The surface this antibody Fv covers is mostly helical, with a stretch of loop near the end of the chain, and it belongs to a pectinesterase inhibitor from Corchorus olitorius. Nothing here is measured: the structures are computed, and each change in binding reflects a model's judgment of the interface.

The target: MVCTQRYDNALYALNMTAIPAFDEKNYYEAYHAVSIAGHCATTCNDVCNEGGLTMFQQHNNEIYAFTSVVQSLLIKLVPADQL

The starting design: VH: EVQLVESGGNLVQPGGSLRLSCEVSGFTVSDYLMSWVRQAPGQGLEWLSIINLVADTAYAESVKDRFTISRPDSKNTLYLQMNSLRAEDTGTYFCARIEVPFFLYMDVWGQGTTVTVSS VL: DIQMTQSPSSLSASVGDRVTITCQASQDISYDLNWYQQKPGKAPKLLIYGADTLQTGVSSKFSGSGSGTHFTLTISSLQPEDIATYYCQQSLRTPWSFGGGTKVEIK

Numbering runs sequentially along each chain. Binder residues carry VH or VL, and unprefixed residues are the target's. At the outset, CDR-H3 lies across the helices around Y31, S35 and Q71, the VL loops meet Y28, H32 and H39, and CDR-H2 and CDR-L3 flank the tail from V78 to L83. Each candidate is compared with the parent, the best design so far.

## Candidate 1: VL 94

Consider VL T94→L. Relative to the starting design, predicted affinity rises. This CDR-L3 threonine rests against L83 and hydrogen-bonds to its backbone through both side chain and main chain. Leucine gives up the hydroxyl's bond but keeps the rest, while VL S91 gains a backbone bond to Y28 and VH V100 leaves Q71. A nonpolar neighbor probably suits L83 better. This becomes the parent.

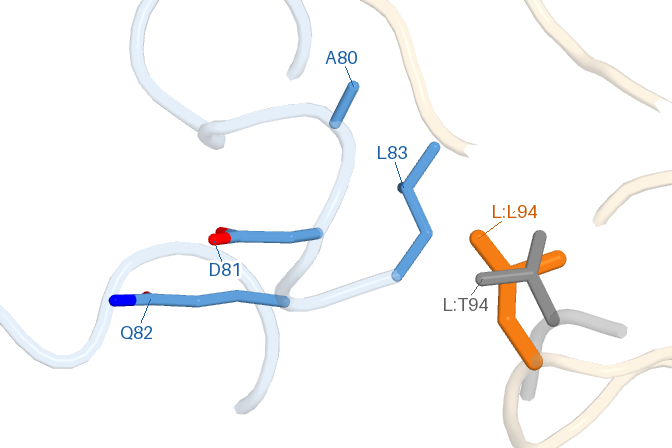
VL T94→L beside A80, D81, Q82 and L83, with the old side chain gray, the new one orange and target residues blue. These views use one predicted model apiece and draw its polar contacts as dashes; the description keeps to bonds found in a majority of the models.

## Candidate 2: VH 103 and VL 30

With VH F103→Y + VL S30→G, predicted binding is flat against the parent. In CDR-H3, tyrosine keeps the backbone bonds to Y31 and S35 and adds a hydrogen bond to H39, but stops packing against H32 and I36. Glycine removes a CDR-L1 serine that only grazes the target. Gains and losses may cancel, and the parent stays.

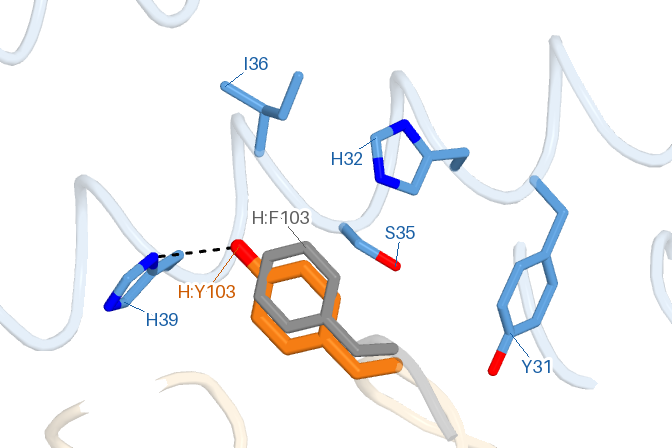
VH F103→Y with Y31, H32, S35, I36 and H39.

## Candidate 3: VH 101

Once VH P101→G is in place, binding is expected to stay level with the parent. The CDR-H3 proline only brushes S68 and Q71. Glycine makes backbone hydrogen bonds to Y31 and Q71, though its flexibility may offset their value. We leave it behind.

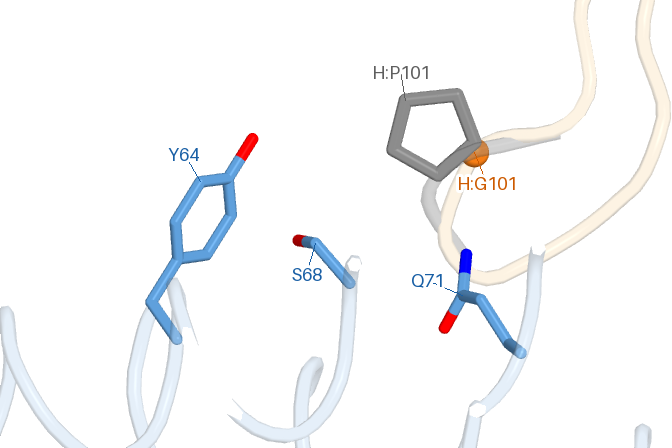
VH P101→G near Y64, S68 and Q71.

## Candidate 4: VH 52 and VH 101

Take VH N52→T + VH P101→T. Predicted affinity goes up relative to the parent. In CDR-H2, asparagine's hydrogen bond to the V78 backbone gives way to threonine packing against A80, which VH A58 no longer touches, and VH L53 reaches I75. In CDR-H3, threonine settles against S68. Closer packing may explain the gain, but neither substitution can take the credit alone. Both enter the new parent.

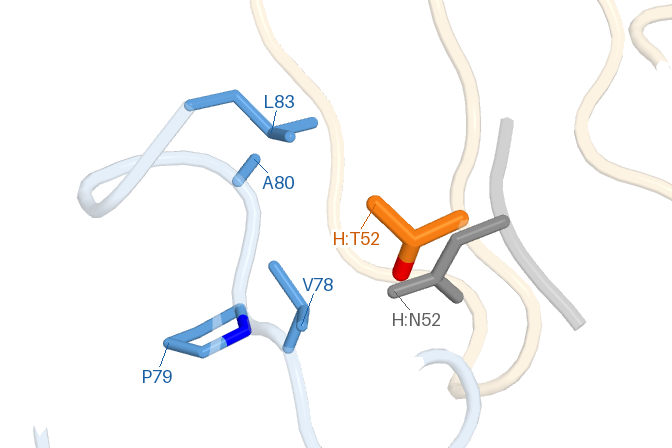
VH N52→T with V78, P79, A80 and L83.

## Candidate 5: VL 94

VL L94→F sends predicted binding far below the parent's. Leucine lies against L83 and pairs with its backbone, whereas the phenylalanine variant cannot be placed reliably on the target, so we have no new contacts to read. Perhaps the rigid ring is too bulky here. Leucine stays.

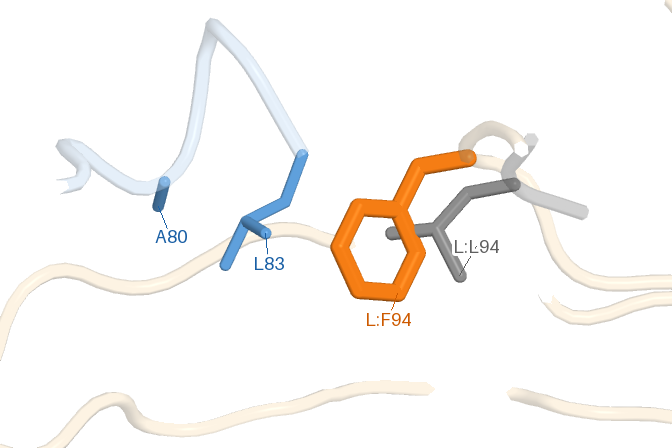
VL L94→F with A80 and L83.

## Candidate 6: VL 94

With VL L94→Y, binding is expected to fall steeply relative to the parent. Again no trustworthy binding arrangement emerges. Nonpolar phenylalanine and hydroxyl-bearing tyrosine fare alike, which suggests that their shared ring is the difficulty beside L83. We keep leucine.

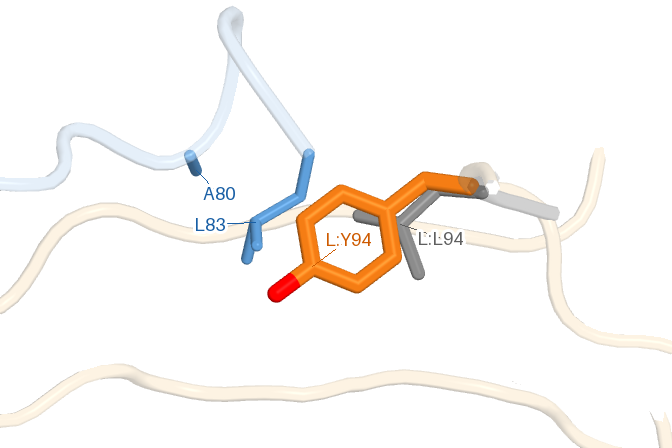
VL L94→Y, overlaid on the parent's pose, with A80 and L83.

## Candidate 7: VH 102

Now consider VH F102→T. Predicted affinity is neither raised nor lowered. The parent's CDR-H3 ring spans S35, G38, Y64, T67 and Q71. The much smaller threonine instead touches H39 and makes a backbone hydrogen bond to Q71. Despite its broad footprint, the ring appears replaceable, though with nothing gained it stays.

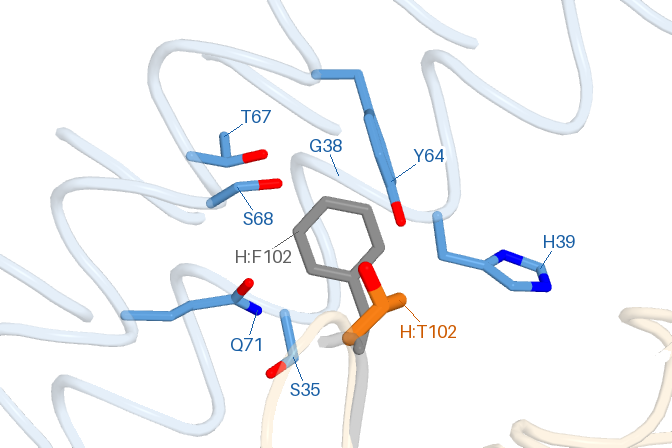
VH F102→T among S35, G38, H39, Y64, T67, S68 and Q71.

## Candidate 8: VH 102

For VH F102→L, modelled binding is flat against the parent. Leucine retains the packing against G38 and Y64 and makes backbone bonds to S35 and Q71. VH T101 reaches Y64, while VH F103 loses H32 and its bond to S35. The loop seems to redistribute its contacts without net benefit, so the parent stands.

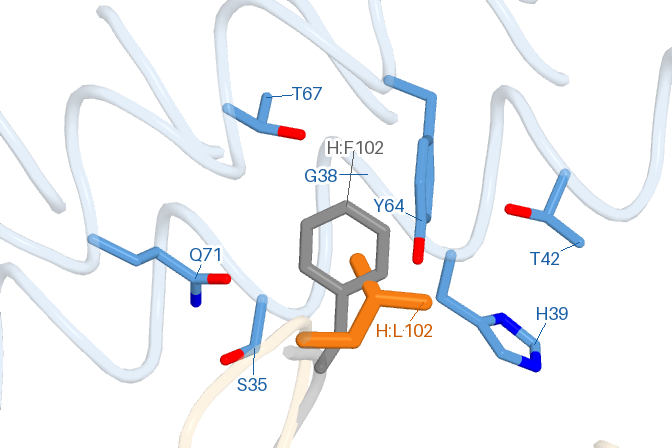
VH F102→L with S35, G38, H39, Y64, T67 and Q71.

## Candidate 9: VH 54

After VH V54→T, binding is expected to match the parent's. This CDR-H2 valine skims K76 and V78. Threonine, similar in shape but polar, meets L77, and VH T101 gains a hydrogen bond to Q71. The position probably lies too near the rim to matter much, and valine remains.

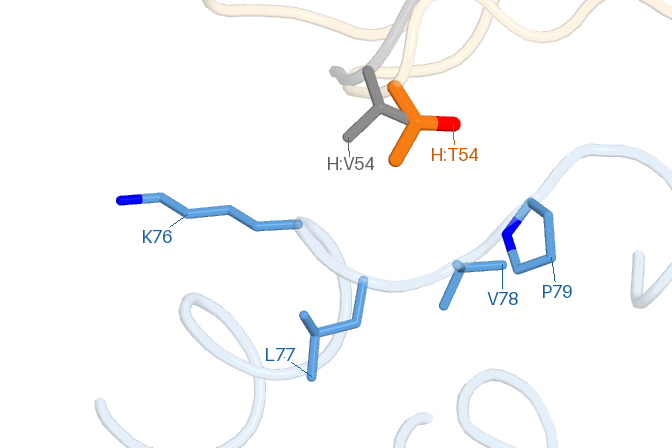
VH V54→T beside K76, L77, V78 and P79.

## Candidate 10: VH 52

Consider VH T52→M. Predicted affinity holds at the parent's level. Threonine touches A80, and the longer methionine adds the nonpolar V78 and L83. However, VH D56 now sits close to D81, and repulsion between these acids may cancel the extra packing. We keep threonine.

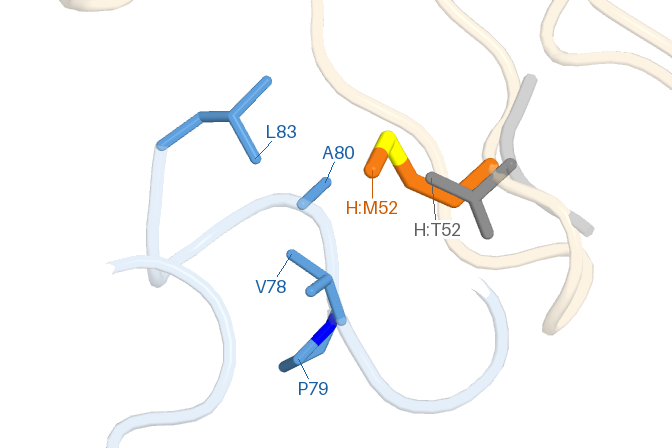
VH T52→M with V78, P79, A80 and L83.

## Candidate 11: VH 102 and VL 30

VH F102→T + VL S30→Y leaves predicted binding flat against the parent. Threonine trades the ring's wide contact for S35 and H39, and VH T101 picks up Y64. Tyrosine leans on H32, which serine hardly reaches. Since the threonine is neutral alone, the tyrosine apparently adds little. Neither is kept.

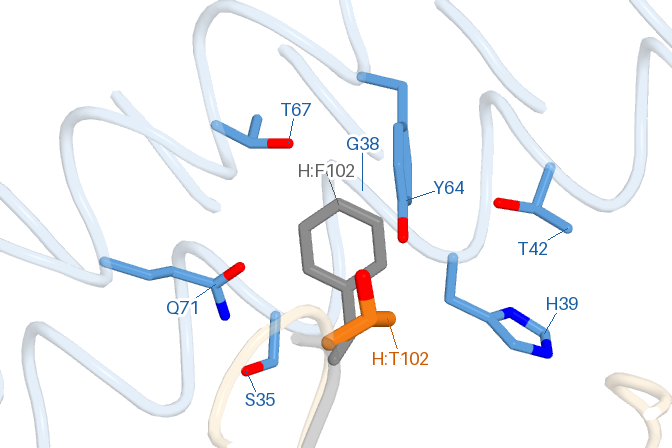
VH F102→T with S35, G38, H39, Y64, T67 and Q71.

## Candidate 12: VL 94

With VL L94→H, binding is expected to decrease relative to the parent. Histidine preserves the backbone pairing with L83 but packs against D81 instead. VH A58 and VH L104 gain contacts on the tail, while VH L53 loses I75 and VL Y31 loses I36. A polar ring seems a poor substitute for leucine against L83, so the parent stays.

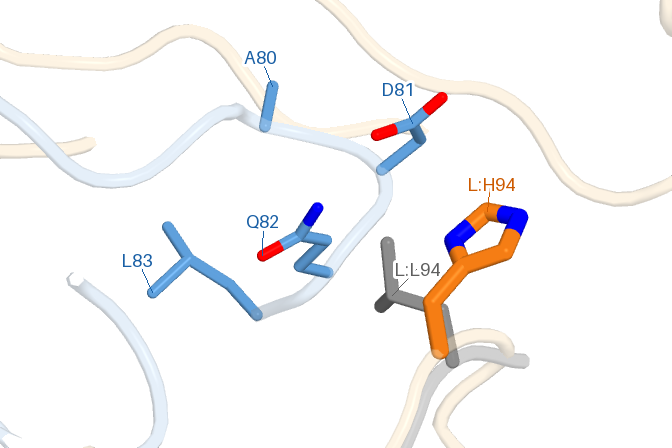
VL L94→H beside A80, D81, Q82 and L83.

## Candidate 13: VH 102 and VL 92

Take VH F102→L + VL L92→F. Predicted affinity is essentially the parent's. The new leucine repeats the contacts it makes alone, while VH F103 loses its hold on H32 and I36. In CDR-L3, phenylalanine does what leucine did, packing against H32 with a backbone bond to Y28. That position apparently has room for a ring, but we carry neither substitution forward.

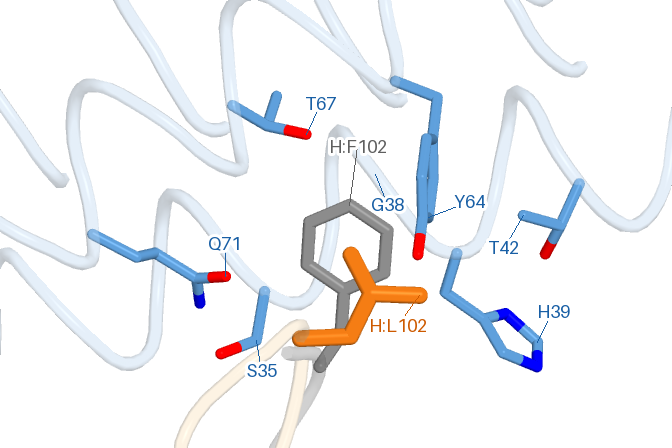
VH F102→L among S35, G38, H39, Y64, T67 and Q71.

## Candidate 14: VH 54 and VL 93

For VH V54→T + VL R93→S, computed binding is flat against the parent. Threonine, like valine, only grazes K76 and V78. The CDR-L3 arginine has slight contact with Y28, Q82 and L83, and serine with just L83. Neither the arginine's length nor its charge seems to contribute much. The parent is unchanged.

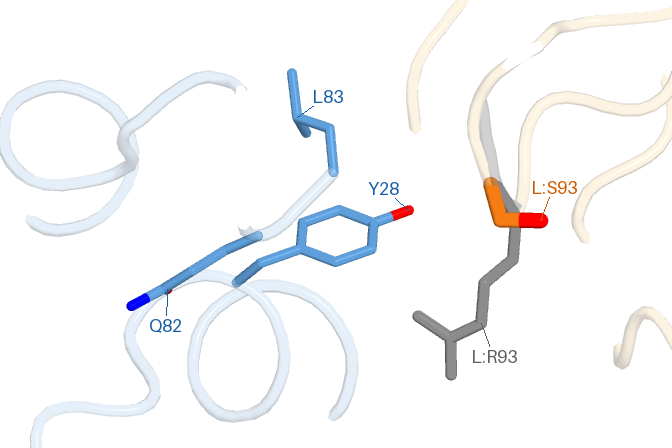
VL R93→S near Y28, Q82 and L83.

## Candidate 15: VH 99 and VL 94

Once VH E99→L + VL L94→T are made, binding is expected to drop below the parent's. Neither residue at VH 99, in CDR-H3, holds a steady target contact, but neighboring VH V100 loses its packing and backbone bond with Y31. Threonine keeps its hold on L83 and bonds to the backbones of A80, D81 and L83, while VH L53 loses I75. Our first candidate suggests that giving up the leucine is costly, though VH 99 may contribute indirectly. Both are set aside.

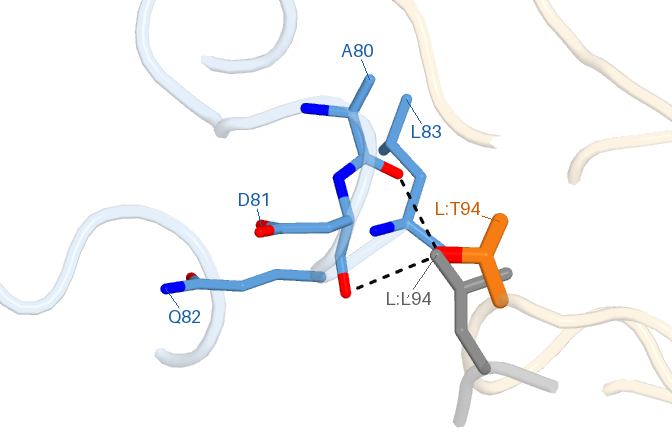
VL L94→T with A80, D81, Q82 and L83.

## Candidate 16: VH 53 and VL 94

Consider VH L53→K + VL L94→S. Relative to the parent, predicted affinity is lowered. The CDR-H2 leucine lies against I75 and K76, whereas lysine finds no lasting contact, perhaps repelled by K76. Serine keeps the backbone pairing with L83 but shifts its packing to D81, and VH V100 loses Y31 and I75. Both substitutions remove nonpolar contact, so we cannot divide the blame. Neither is kept.

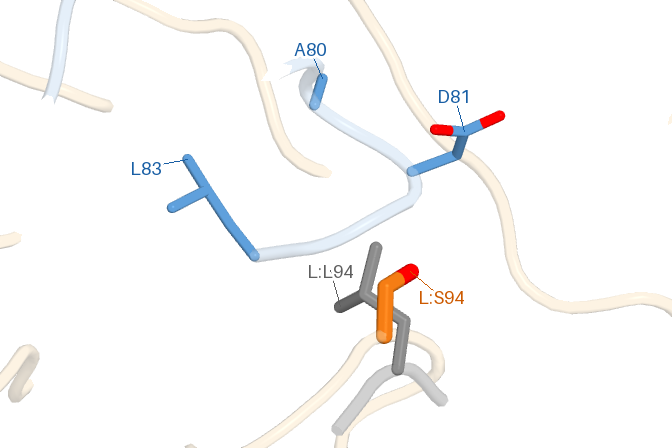
VL L94→S beside A80, D81 and L83.

## What the predictions favor

The best design overall is candidate 4, carrying VH N52→T + VH P101→T + VL T94→L. It is predicted to bind far better than the start, with moderate confidence in its modelled interface.

Its sequence: VH: EVQLVESGGNLVQPGGSLRLSCEVSGFTVSDYLMSWVRQAPGQGLEWLSIITLVADTAYAESVKDRFTISRPDSKNTLYLQMNSLRAEDTGTYFCARIEVTFFLYMDVWGQGTTVTVSS VL: DIQMTQSPSSLSASVGDRVTITCQASQDISYDLNWYQQKPGKAPKLLIYGADTLQTGVSSKFSGSGSGTHFTLTISSLQPEDIATYYCQQSLRLPWSFGGGTKVEIK

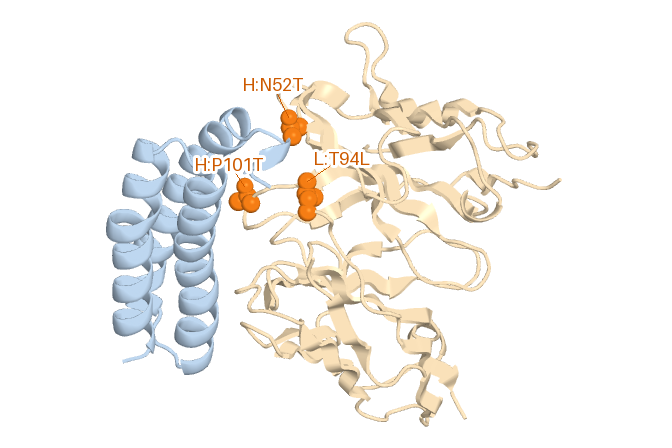
The whole final complex, with the target pale blue, the binder pale orange and the side chains that differ from the start as orange spheres.

The predictions favor, most clearly, a medium-sized aliphatic side chain at VL 94, with leucine lying against L83 and the backbones paired. Avoid rings there, especially phenylalanine and tyrosine. Threonine's extra hydrogen bonds do not appear to replace what leucine offers.

Threonines at VH 52 and VH 101 are favored as a pair, against A80 and S68. Nonpolar VH L33, VH L53 and VH V100 cover I75, and lysine at VH 53 or leucine at VH 99 warrants caution, although neither is tested alone.

On the helices, VH V100 and VH F103 supply backbone bonds to Y31, with the latter's ring spanning H32, S35, I36 and H39. VL D32 and VL D52 hydrogen-bond to H32 and H39, VH D56 to the A80 backbone, and the CDR-L3 backbone to Y28. The aspartates are never varied, so their value is inferred from contacts alone.

VH 102 accepts phenylalanine, leucine or threonine, and the rim positions VH 54, VL 30 and VL 93 appear permissive. More contacts alone do not raise predicted binding, and the favored design keeps well-fitted nonpolar side chains on I75 and L83 while preserving its backbone hydrogen bonds to the helices.